# Fitting a nanobody to the strands and loops of a cupin

On this cupin from Acidobacteriota, the binding site mixed aromatic and aliphatic side chains with charged groups and exposed loop backbone. A binder had to cover the nonpolar patches without stranding the polar groups between them, since these give up water when an interface closes. The candidate was a nanobody of 118 residues. Every structure and verdict on binding here was computed, and none was measured.

Target sequence: MKDEQNTNKPEWLESLDAVIAAPEHHKVLLENERVRVLDTRITPGASTPVHTHRWSSVLYILGMSNFVRFDADGNVVFDSRTAQGLPPAGTILWSPPLPAHFVKNVGDGEIRVISVELKD

Starting nanobody: QVQLVESGGGLVQAGGSLRLSCAASRSISSMAMMGWYRQAPGKQRELVADILGKGKPAYADSVKGRFTIARDNAKNTAYLQMNSLKPEDTAVYYCNALDISWNGETLWGQGTQVTVSS

Predicted starting complex, target first:
């Protein structure tokens, strides 16, 4: 439900959806009325455009590299280099919806994540 | 259209120093990140150092303590000071930048060669 009207929920603009705003980084592998499955890739030194992920998702890590996530204004939200390591390939994670952000790969390997987005 | 131009590369003896500069054609005050990557023949491009818009630097382990990255917003330039150079630092060094208002991928310079002889 959008809305309310005047709620404080962020608006999910279609133009900022991950596959619309960042099509070079989010390829659709499967989509039906219940799920959308994305193959997400960010090569070393590349960054995504600003985009959103409006649905919660199950993430399957195929490969991870150090990254910096920024909000739409360019403030650092998370820098993986300050954490105690990266999830290894085969890790499964839950992600809530993500408002407008962009990600720079600051590591030496490709970031590759399969995301199963849950449309409910 | 923003362009990045690297300079300061060259031939230097092991143990020596070089200072790389990356001049931007427009203001860098809006850039969320600037950085230096390098690529040696037959190897993949690797991050050497980057610096966030608020001046927090990060370095590859192989260069920590020897290299220093800085940005000078008044001169629209990022610098990489490279001290105690080793033959394994030989590579083409590329400047990379990420603008807050960017509508696509990052920007890359054309590269400057650094050669460290033994």
């Amino acid at each position: 439900m959008k809305d309310e009207q005047n709620t404080n929920k962020p608006e999910w603009l279609e133009s900022l959806d991950a596959v619309i705003a960042a099509p070079e980084h989010h390829k659709v592998l499967l989509e039906n009325e219940r799920v959308r499955v994305l193959d997400t890739r960010i090569t070393p030194g590349a960054s995504t455009p600003v985009h959103t992920h409006r649905w919660s998702s199950v993430l399957y890590i195929l490969g991870m590299s150090n990254f910096v996530r920024f909000d739409a204004d360019g403030n650092v939200v998370f820098d993986s280099r300050t954490a105690q390591g990266l999830p290894p390939a085969g890790t499964i994670l839950w992600s809530p919806p993500l408002p407008a952000h962009f990600v720079k790969n600051v590591g030496d390997g490709e970031i590759r994540v399969i995301s199963v987005e849950l449309k409910d | 259209q923003v362009q990045l131009v690297e300079s300061g590369g060259g031939l230097v003896q092991a143990g020596g120093s070089l200072r790389l500069s990356c001049a931007a054609s427009r203001s860098i005050s809006s850039m969320a990140m600037m950085g230096w990557y390098r690529q040696a023949p037959g190897k993949q491009r690797e991050l050497v150092a980057d610096i966030l818009g608020k001046g927090k630097p990060a370095y590859a382990d192989s260069v920590k303590g020897r290299f220093t990255i800085a940005r000078d917003n008044a001169k629209n330039t990022a610098y990489l000071q490279m001290n105690s150079l080793k033959p394994e630092d030989t590579a083409v060094y590329y400047c990379n930048a990420l603008d807050i208002s960017w509508n696509g991928e990052t920007l890359w310079g054309q590269g400057t060669q650094v050669t460290v002889s033994s």

Numbering runs sequentially along each chain, not by an antibody scheme. In the starting model, the binder's CDR1 and CDR2 met the target around Phe70 and Arg81, CDR3 lay across Phe102 and Lys104, and the framework reached Gly45 and Val106. Each trial made one or more swaps in the template, the best design so far. Swapped residues always belong to the binder, and the partners they touch belong to the target.

## CDR2 and the flanking loops

The first trial put arginine in place of Leu52, a CDR2 residue that rested on the target's Phe70 and Val76. The variant scored far below the template and had no reliable pose. A charge on this nonpolar patch, near the target's own Arg81, was probably costly.

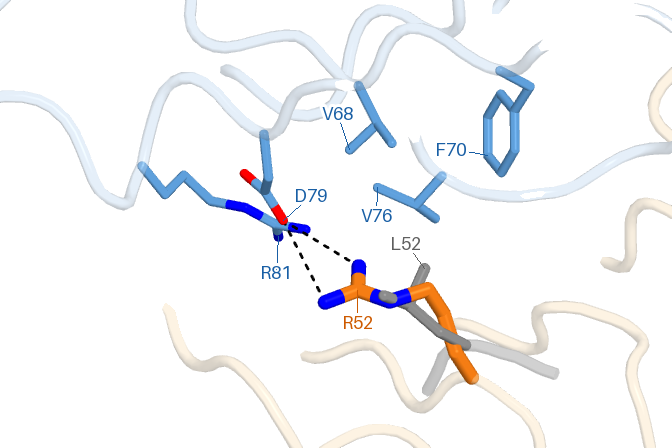
Arginine in place of Leu52 near target Phe70, Val76 and Arg81, with the old side chain gray, the new one orange and target residues blue. The close-ups each come from a single predicted structure, whose polar contacts are dashed; the description keeps to bonds found in a majority of the models.

The second trial combined serine in place of Ala32, leucine in place of Ile100 and alanine in place of Gly104. Ala32 had touched Phe70, Ile100 had lain against Asp73 and Gly74, and Gly104 had grazed the loop from Ser47 to Pro49. The calculation strongly disfavored the set and gave no dependable complex. Added polarity or crowding could have been responsible, but no swap could be singled out.

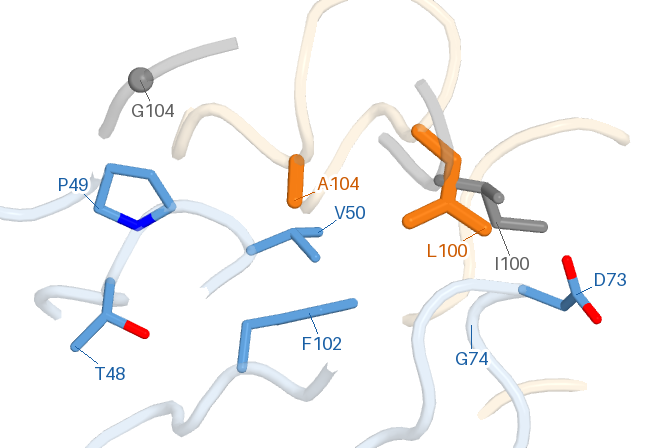
Leucine in place of Ile100 and alanine in place of Gly104, with target Pro49, Asp73 and Phe102.

Trial 3 paired threonine in place of Asp50, which formed a salt bridge with the target's Arg81, with asparagine in place of Gly104, beside the Pro49 loop. This was a much poorer predicted binder, and its placement was uncertain. Threonine could not supply the lost charge, and asparagine may also have crowded the loop.

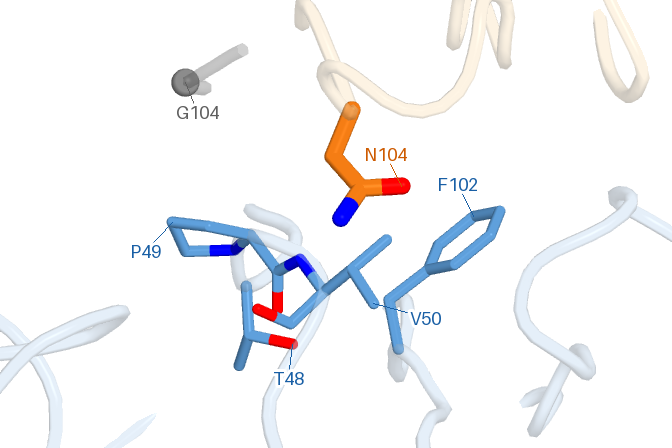
Asparagine in place of Gly104, laid onto the template's pose beside target Thr48, Pro49 and Val50.

Arginine in place of Asp50, alone, reversed the charge facing Arg81 in trial 4. The swap was expected to hurt badly, and no credible pose emerged. A longer, positive side chain had presumably turned an attraction into a repulsion.

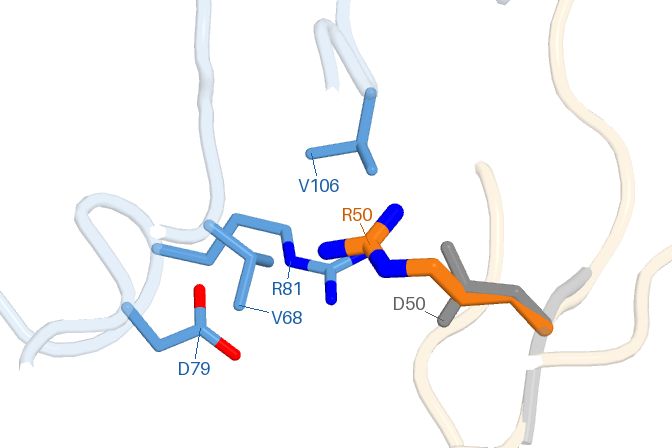
Arginine in place of Asp50, laid onto the template's pose near target Asp79 and Arg81.

Trial 5 introduced serine in place of Ala58, a CDR2 residue that only brushed Arg81. The design scored above the template and replaced it. Serine touched Arg81 just as lightly, so the contacts did not explain the gain.

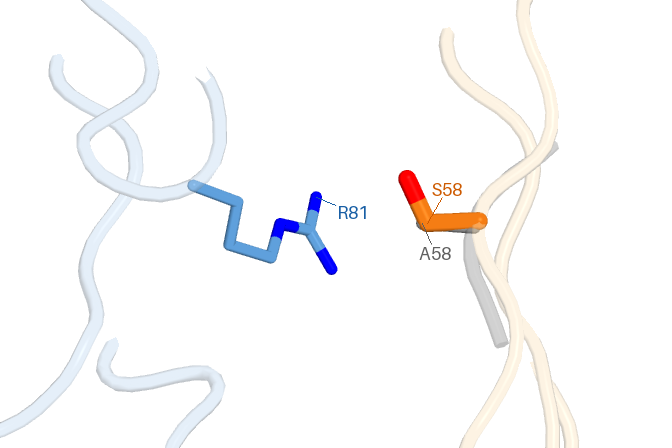
Serine in place of Ala58, beside target Arg81.

## CDR3 and the residues facing Phe70

In trial 6, arginine stood in place of Asn103, which had leaned on Pro49 and hydrogen-bonded to the backbone of the target's Val50. The prediction was essentially unchanged, and the template was retained. Arginine lost the hydrogen bond and scarcely reached Pro49, suggesting that the asparagine side chain was dispensable.

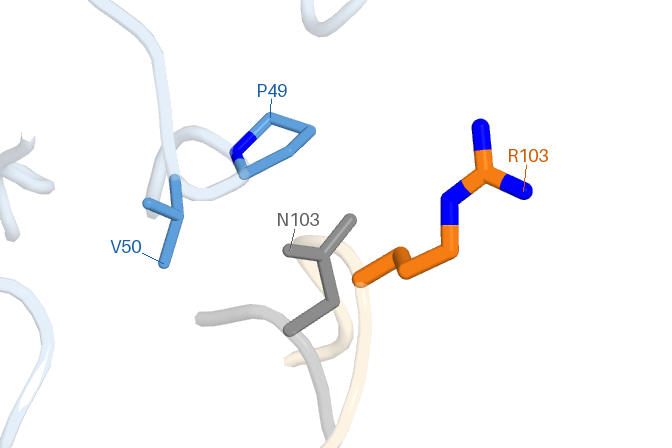
Arginine in place of Asn103, with target Pro49 and Val50.

Trial 7 brought in phenylalanine in place of Met33 and tyrosine in place of Asp50. The methionine had covered Val68, Phe70 and Val106, while the aspartate had paired with Arg81. The pair scored far below the template, without a trustworthy pose. Losing the salt bridge was a plausible cause, although the added bulk of either ring might have contributed.

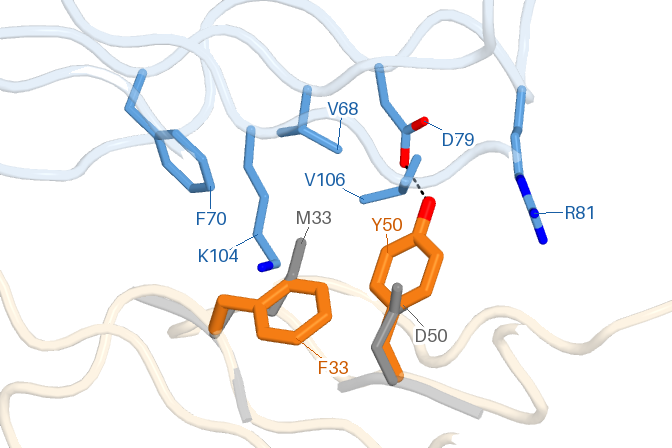
Phenylalanine in place of Met33 and tyrosine in place of Asp50, with target Phe70, Arg81 and Val106.

Trial 8 joined valine in place of Ile100, which by then touched Asp73, Gly74 and Phe102, with arginine in place of Ser101, which had no lasting partner. The calculation favored this design, and both swaps were carried forward. Valine kept Asp73 and Phe102 but released Gly74, while arginine found no stable contact. The shorter side chain may have fitted the loop more easily, but the credit could not be divided.

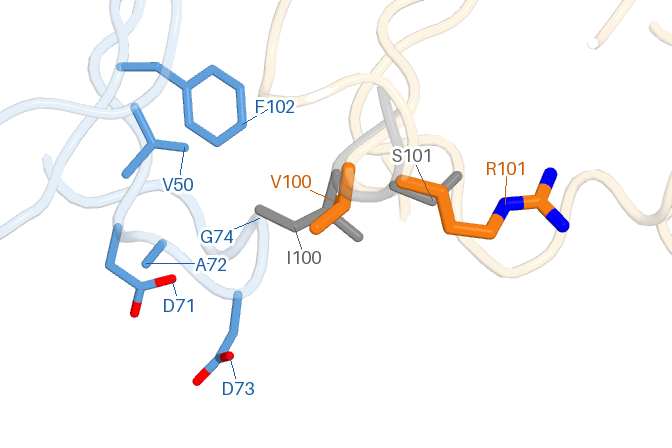
Valine in place of Ile100 and arginine in place of Ser101, near target Asp73, Gly74 and Phe102.

Asparagine in place of Thr106 made up trial 9. In the template, this CDR3 threonine hydrogen-bonded to Ser47 through its own backbone. The swap was expected to help and entered the template. Asparagine lay against Ser47 and hydrogen-bonded to both the Gly45 backbone and the target's Lys104. Nearby, the binder's Asn103 settled against Val50, while its Gly104 lost a backbone bond to Ser47. An amide can both donate and accept hydrogen bonds, which probably let it link the target's loop and strand.

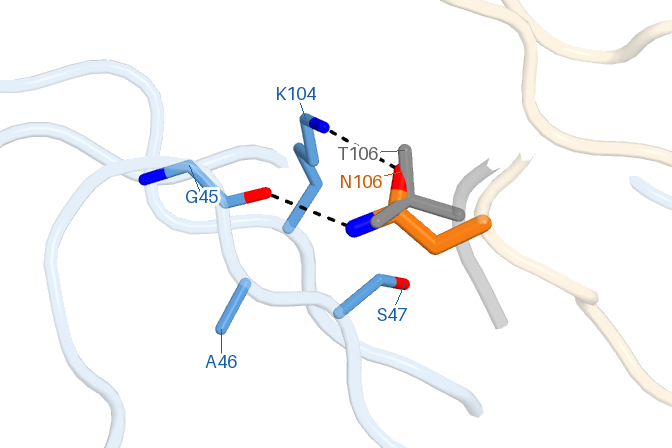
Asparagine in place of Thr106, among target Gly45, Ser47 and Lys104.

Trial 10 combined isoleucine in place of Met33, valine in place of Leu98 and glycine in place of Asn103. Met33 had spanned Val68, Phe70 and Val106; Leu98 had touched Phe70, Phe102 and Lys104; and Asn103 had met Pro49 and Val50. The result was a better predicted binder and became the template. Isoleucine kept only Phe70, valine traded Phe70 for Ser47, and glycine made a backbone-to-backbone hydrogen bond with Val50. The binder's Ala32 also reached Phe102. More compact residues may have let the surfaces approach more closely, though no swap was isolated.

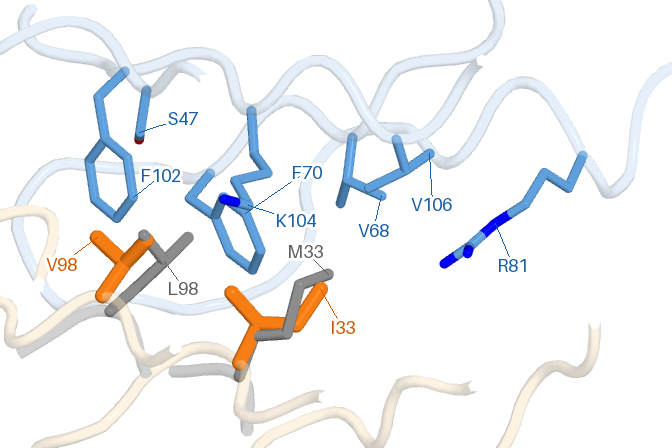
Valine in place of Leu98 and isoleucine in place of Met33, with target Ser47, Phe70, Phe102 and Lys104.

In trial 11, histidine went in place of Val100, which rested on Asp73 and Phe102. The variant scored level with the template and was not adopted. Histidine kept those partners, added Gly74 and hydrogen-bonded to the Asp73 backbone. The new bond may only have repaid the cost of removing water from a polar ring.

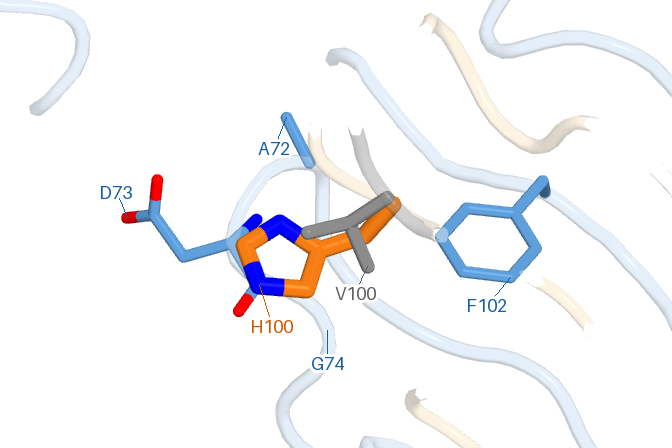
Histidine in place of Val100, with target Asp73, Gly74 and Phe102.

Trial 12 used tryptophan in place of Val98 and threonine in place of Asn106. Valine had sat among Ser47, Phe102 and Lys104, and asparagine had linked Gly45 to Lys104. The combination was heavily disfavored, and its pose could not be trusted. Threonine had been compatible with a defined pose earlier, so crowding by tryptophan was the likelier cause, probably compounded by losing the amide.

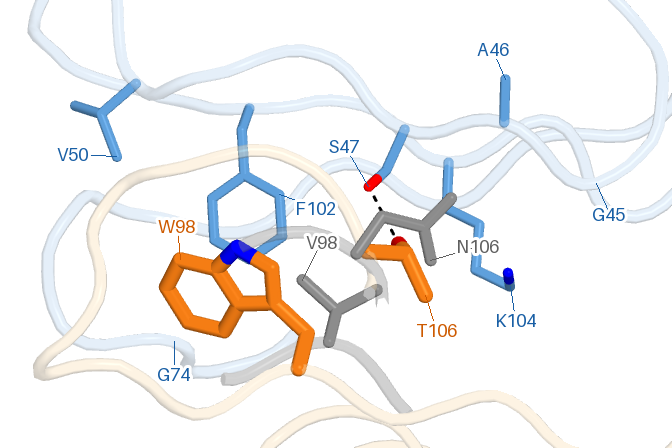
Tryptophan in place of Val98 and threonine in place of Asn106, near target Gly45, Ser47, Phe102 and Lys104.

## The rim and the contacts along the strands

Trial 13 placed methionine in place of Ile28, isoleucine in place of Met34 and serine in place of Lys54. Neither CDR1 residue had a persistent partner, and Lys54 in CDR2 only skimmed Asn75. The calculation showed no real preference, so the template stayed. None of the new residues engaged the target steadily, consistent with positions outside the working interface.

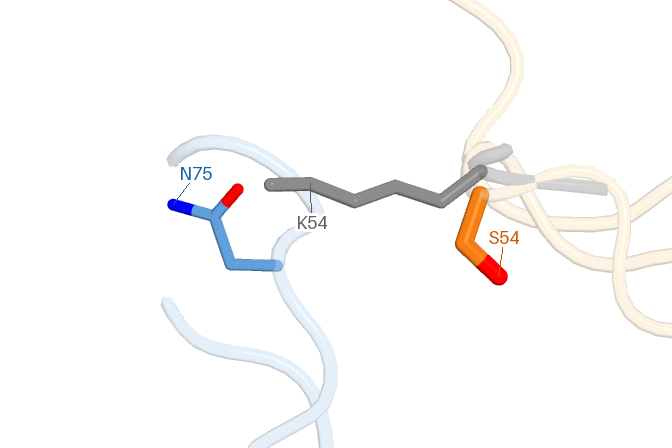
Serine in place of Lys54, near target Asn75.

Tyrosine in place of Leu52, over Phe70 and Val76, was the swap in trial 14. It scored far below the template. Tyrosine kept Val76 and hydrogen-bonded to Asp79, but left Phe70. The binder's Ala32 lost Phe70, Gly74 and Phe102, while its Met31 met Asn75 and its Ile33 and Tyr37 met Lys104. The ring apparently shifted the binder off the aromatic patch. Like arginine, it was larger and more polar than leucine.

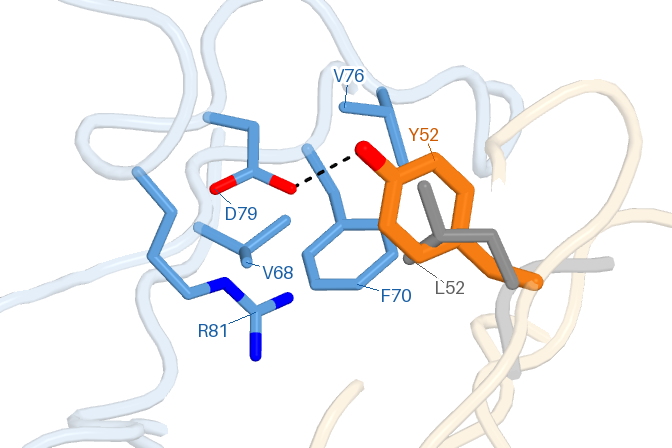
Tyrosine in place of Leu52, with target Phe70, Val76 and Asp79.

Trial 15 set glycine in place of Asn106, the partner of Gly45, Ser47 and Lys104. This was a poorer predicted binder and was dropped. Glycine lost the hydrogen bonds and only grazed Ser47, and the binder's Ala32 left Gly74. New contacts from the binder's Ile33 to Lys104, Gly104 to Ser47 and Glu105 to Pro49 did not compensate. With threonine also inferior, the amide itself appeared to matter.

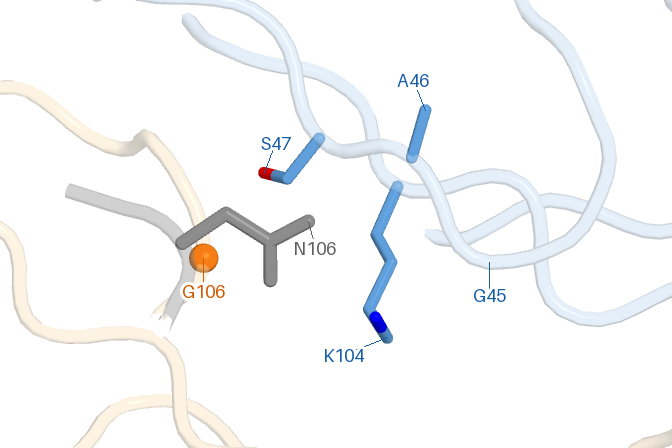
Glycine in place of Asn106, with target Gly45, Ser47 and Lys104.

For trial 16, phenylalanine stood in place of Ile33, which touched Phe70. The swap was expected neither to help nor to hurt, and isoleucine remained. The ring exchanged Phe70 for Lys104 and Val106, so the position seemed to accept varied nonpolar shapes. This tolerance also pointed to tyrosine at position 50 as the main liability in trial 7.

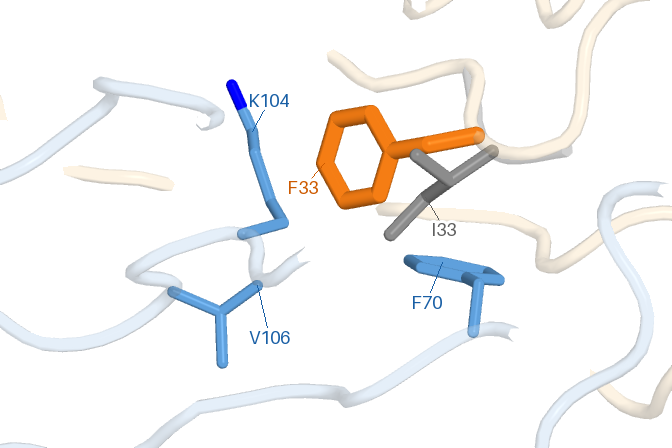
Phenylalanine in place of Ile33, with target Phe70, Lys104 and Val106.

Trial 17 put glutamate in place of Asp50, the salt-bridge partner of Arg81. The calculation strongly disfavored it, and the template stood. The salt bridge survived, so the contacts alone did not explain the loss. The extra methylene may have imposed a poorer geometry, implying that length mattered as well as charge.

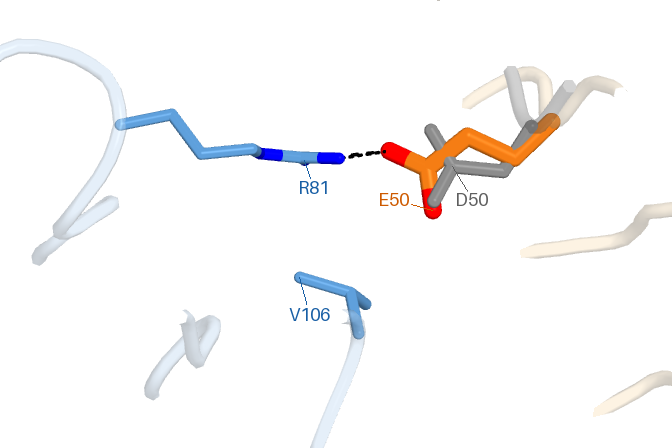
Glutamate in place of Asp50, with target Arg81 and Val106.

## What the cupin surface asked of a binder

The best design was the template from trial 10, which scored far above the starting nanobody and had a confidently modelled interface. It differed from the start by Ile33, Ser58, Val98, Val100, Arg101, Gly103 and Asn106.

Final nanobody: QVQLVESGGGLVQAGGSLRLSCAASRSISSMAIMGWYRQAPGKQRELVADILGKGKPSYADSVKGRFTIARDNAKNTAYLQMNSLKPEDTAVYYCNAVDVRWGGENLWGQGTQVTVSS

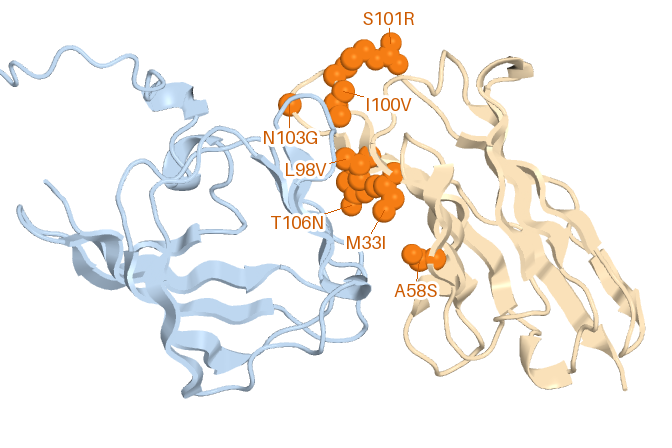
The final complex, with the target pale blue, the binder pale orange and the side chains that differ from the start as orange spheres.

The predictions favored compact nonpolar side chains over the target's Phe70 and Phe102, supplied by the binder's Ala32, Ile33, Leu52 and Val98. Around these, they favored closely matched polar partners: Asp50 for the target's Arg81, and Asn106 for its Gly45 backbone and Lys104. The binder's Gly103 paired with the Val50 backbone, and its Ser58 was preferred to alanine for reasons that remained unclear. The binder's Asn96 bonded to Lys104, its Tyr37 and Trp108 covered Gly45, and its Leu47 covered Val106, but none of these was varied.

Binder positions 33, 100 and 103 tolerated different side chains, as did 28, 34 and 54 outside the main contacts. The calculations argued against every replacement tried for Asp50, even glutamate, against larger polar residues at 52, and against removing the amide at 106. Bulk at 98 and any side chain at 104 were also suspect, although these were tried only alongside other swaps. Overall, the predictions favored side chains sized to their places on this surface, and an added hydrogen bond did not make up for displaced packing on Phe70.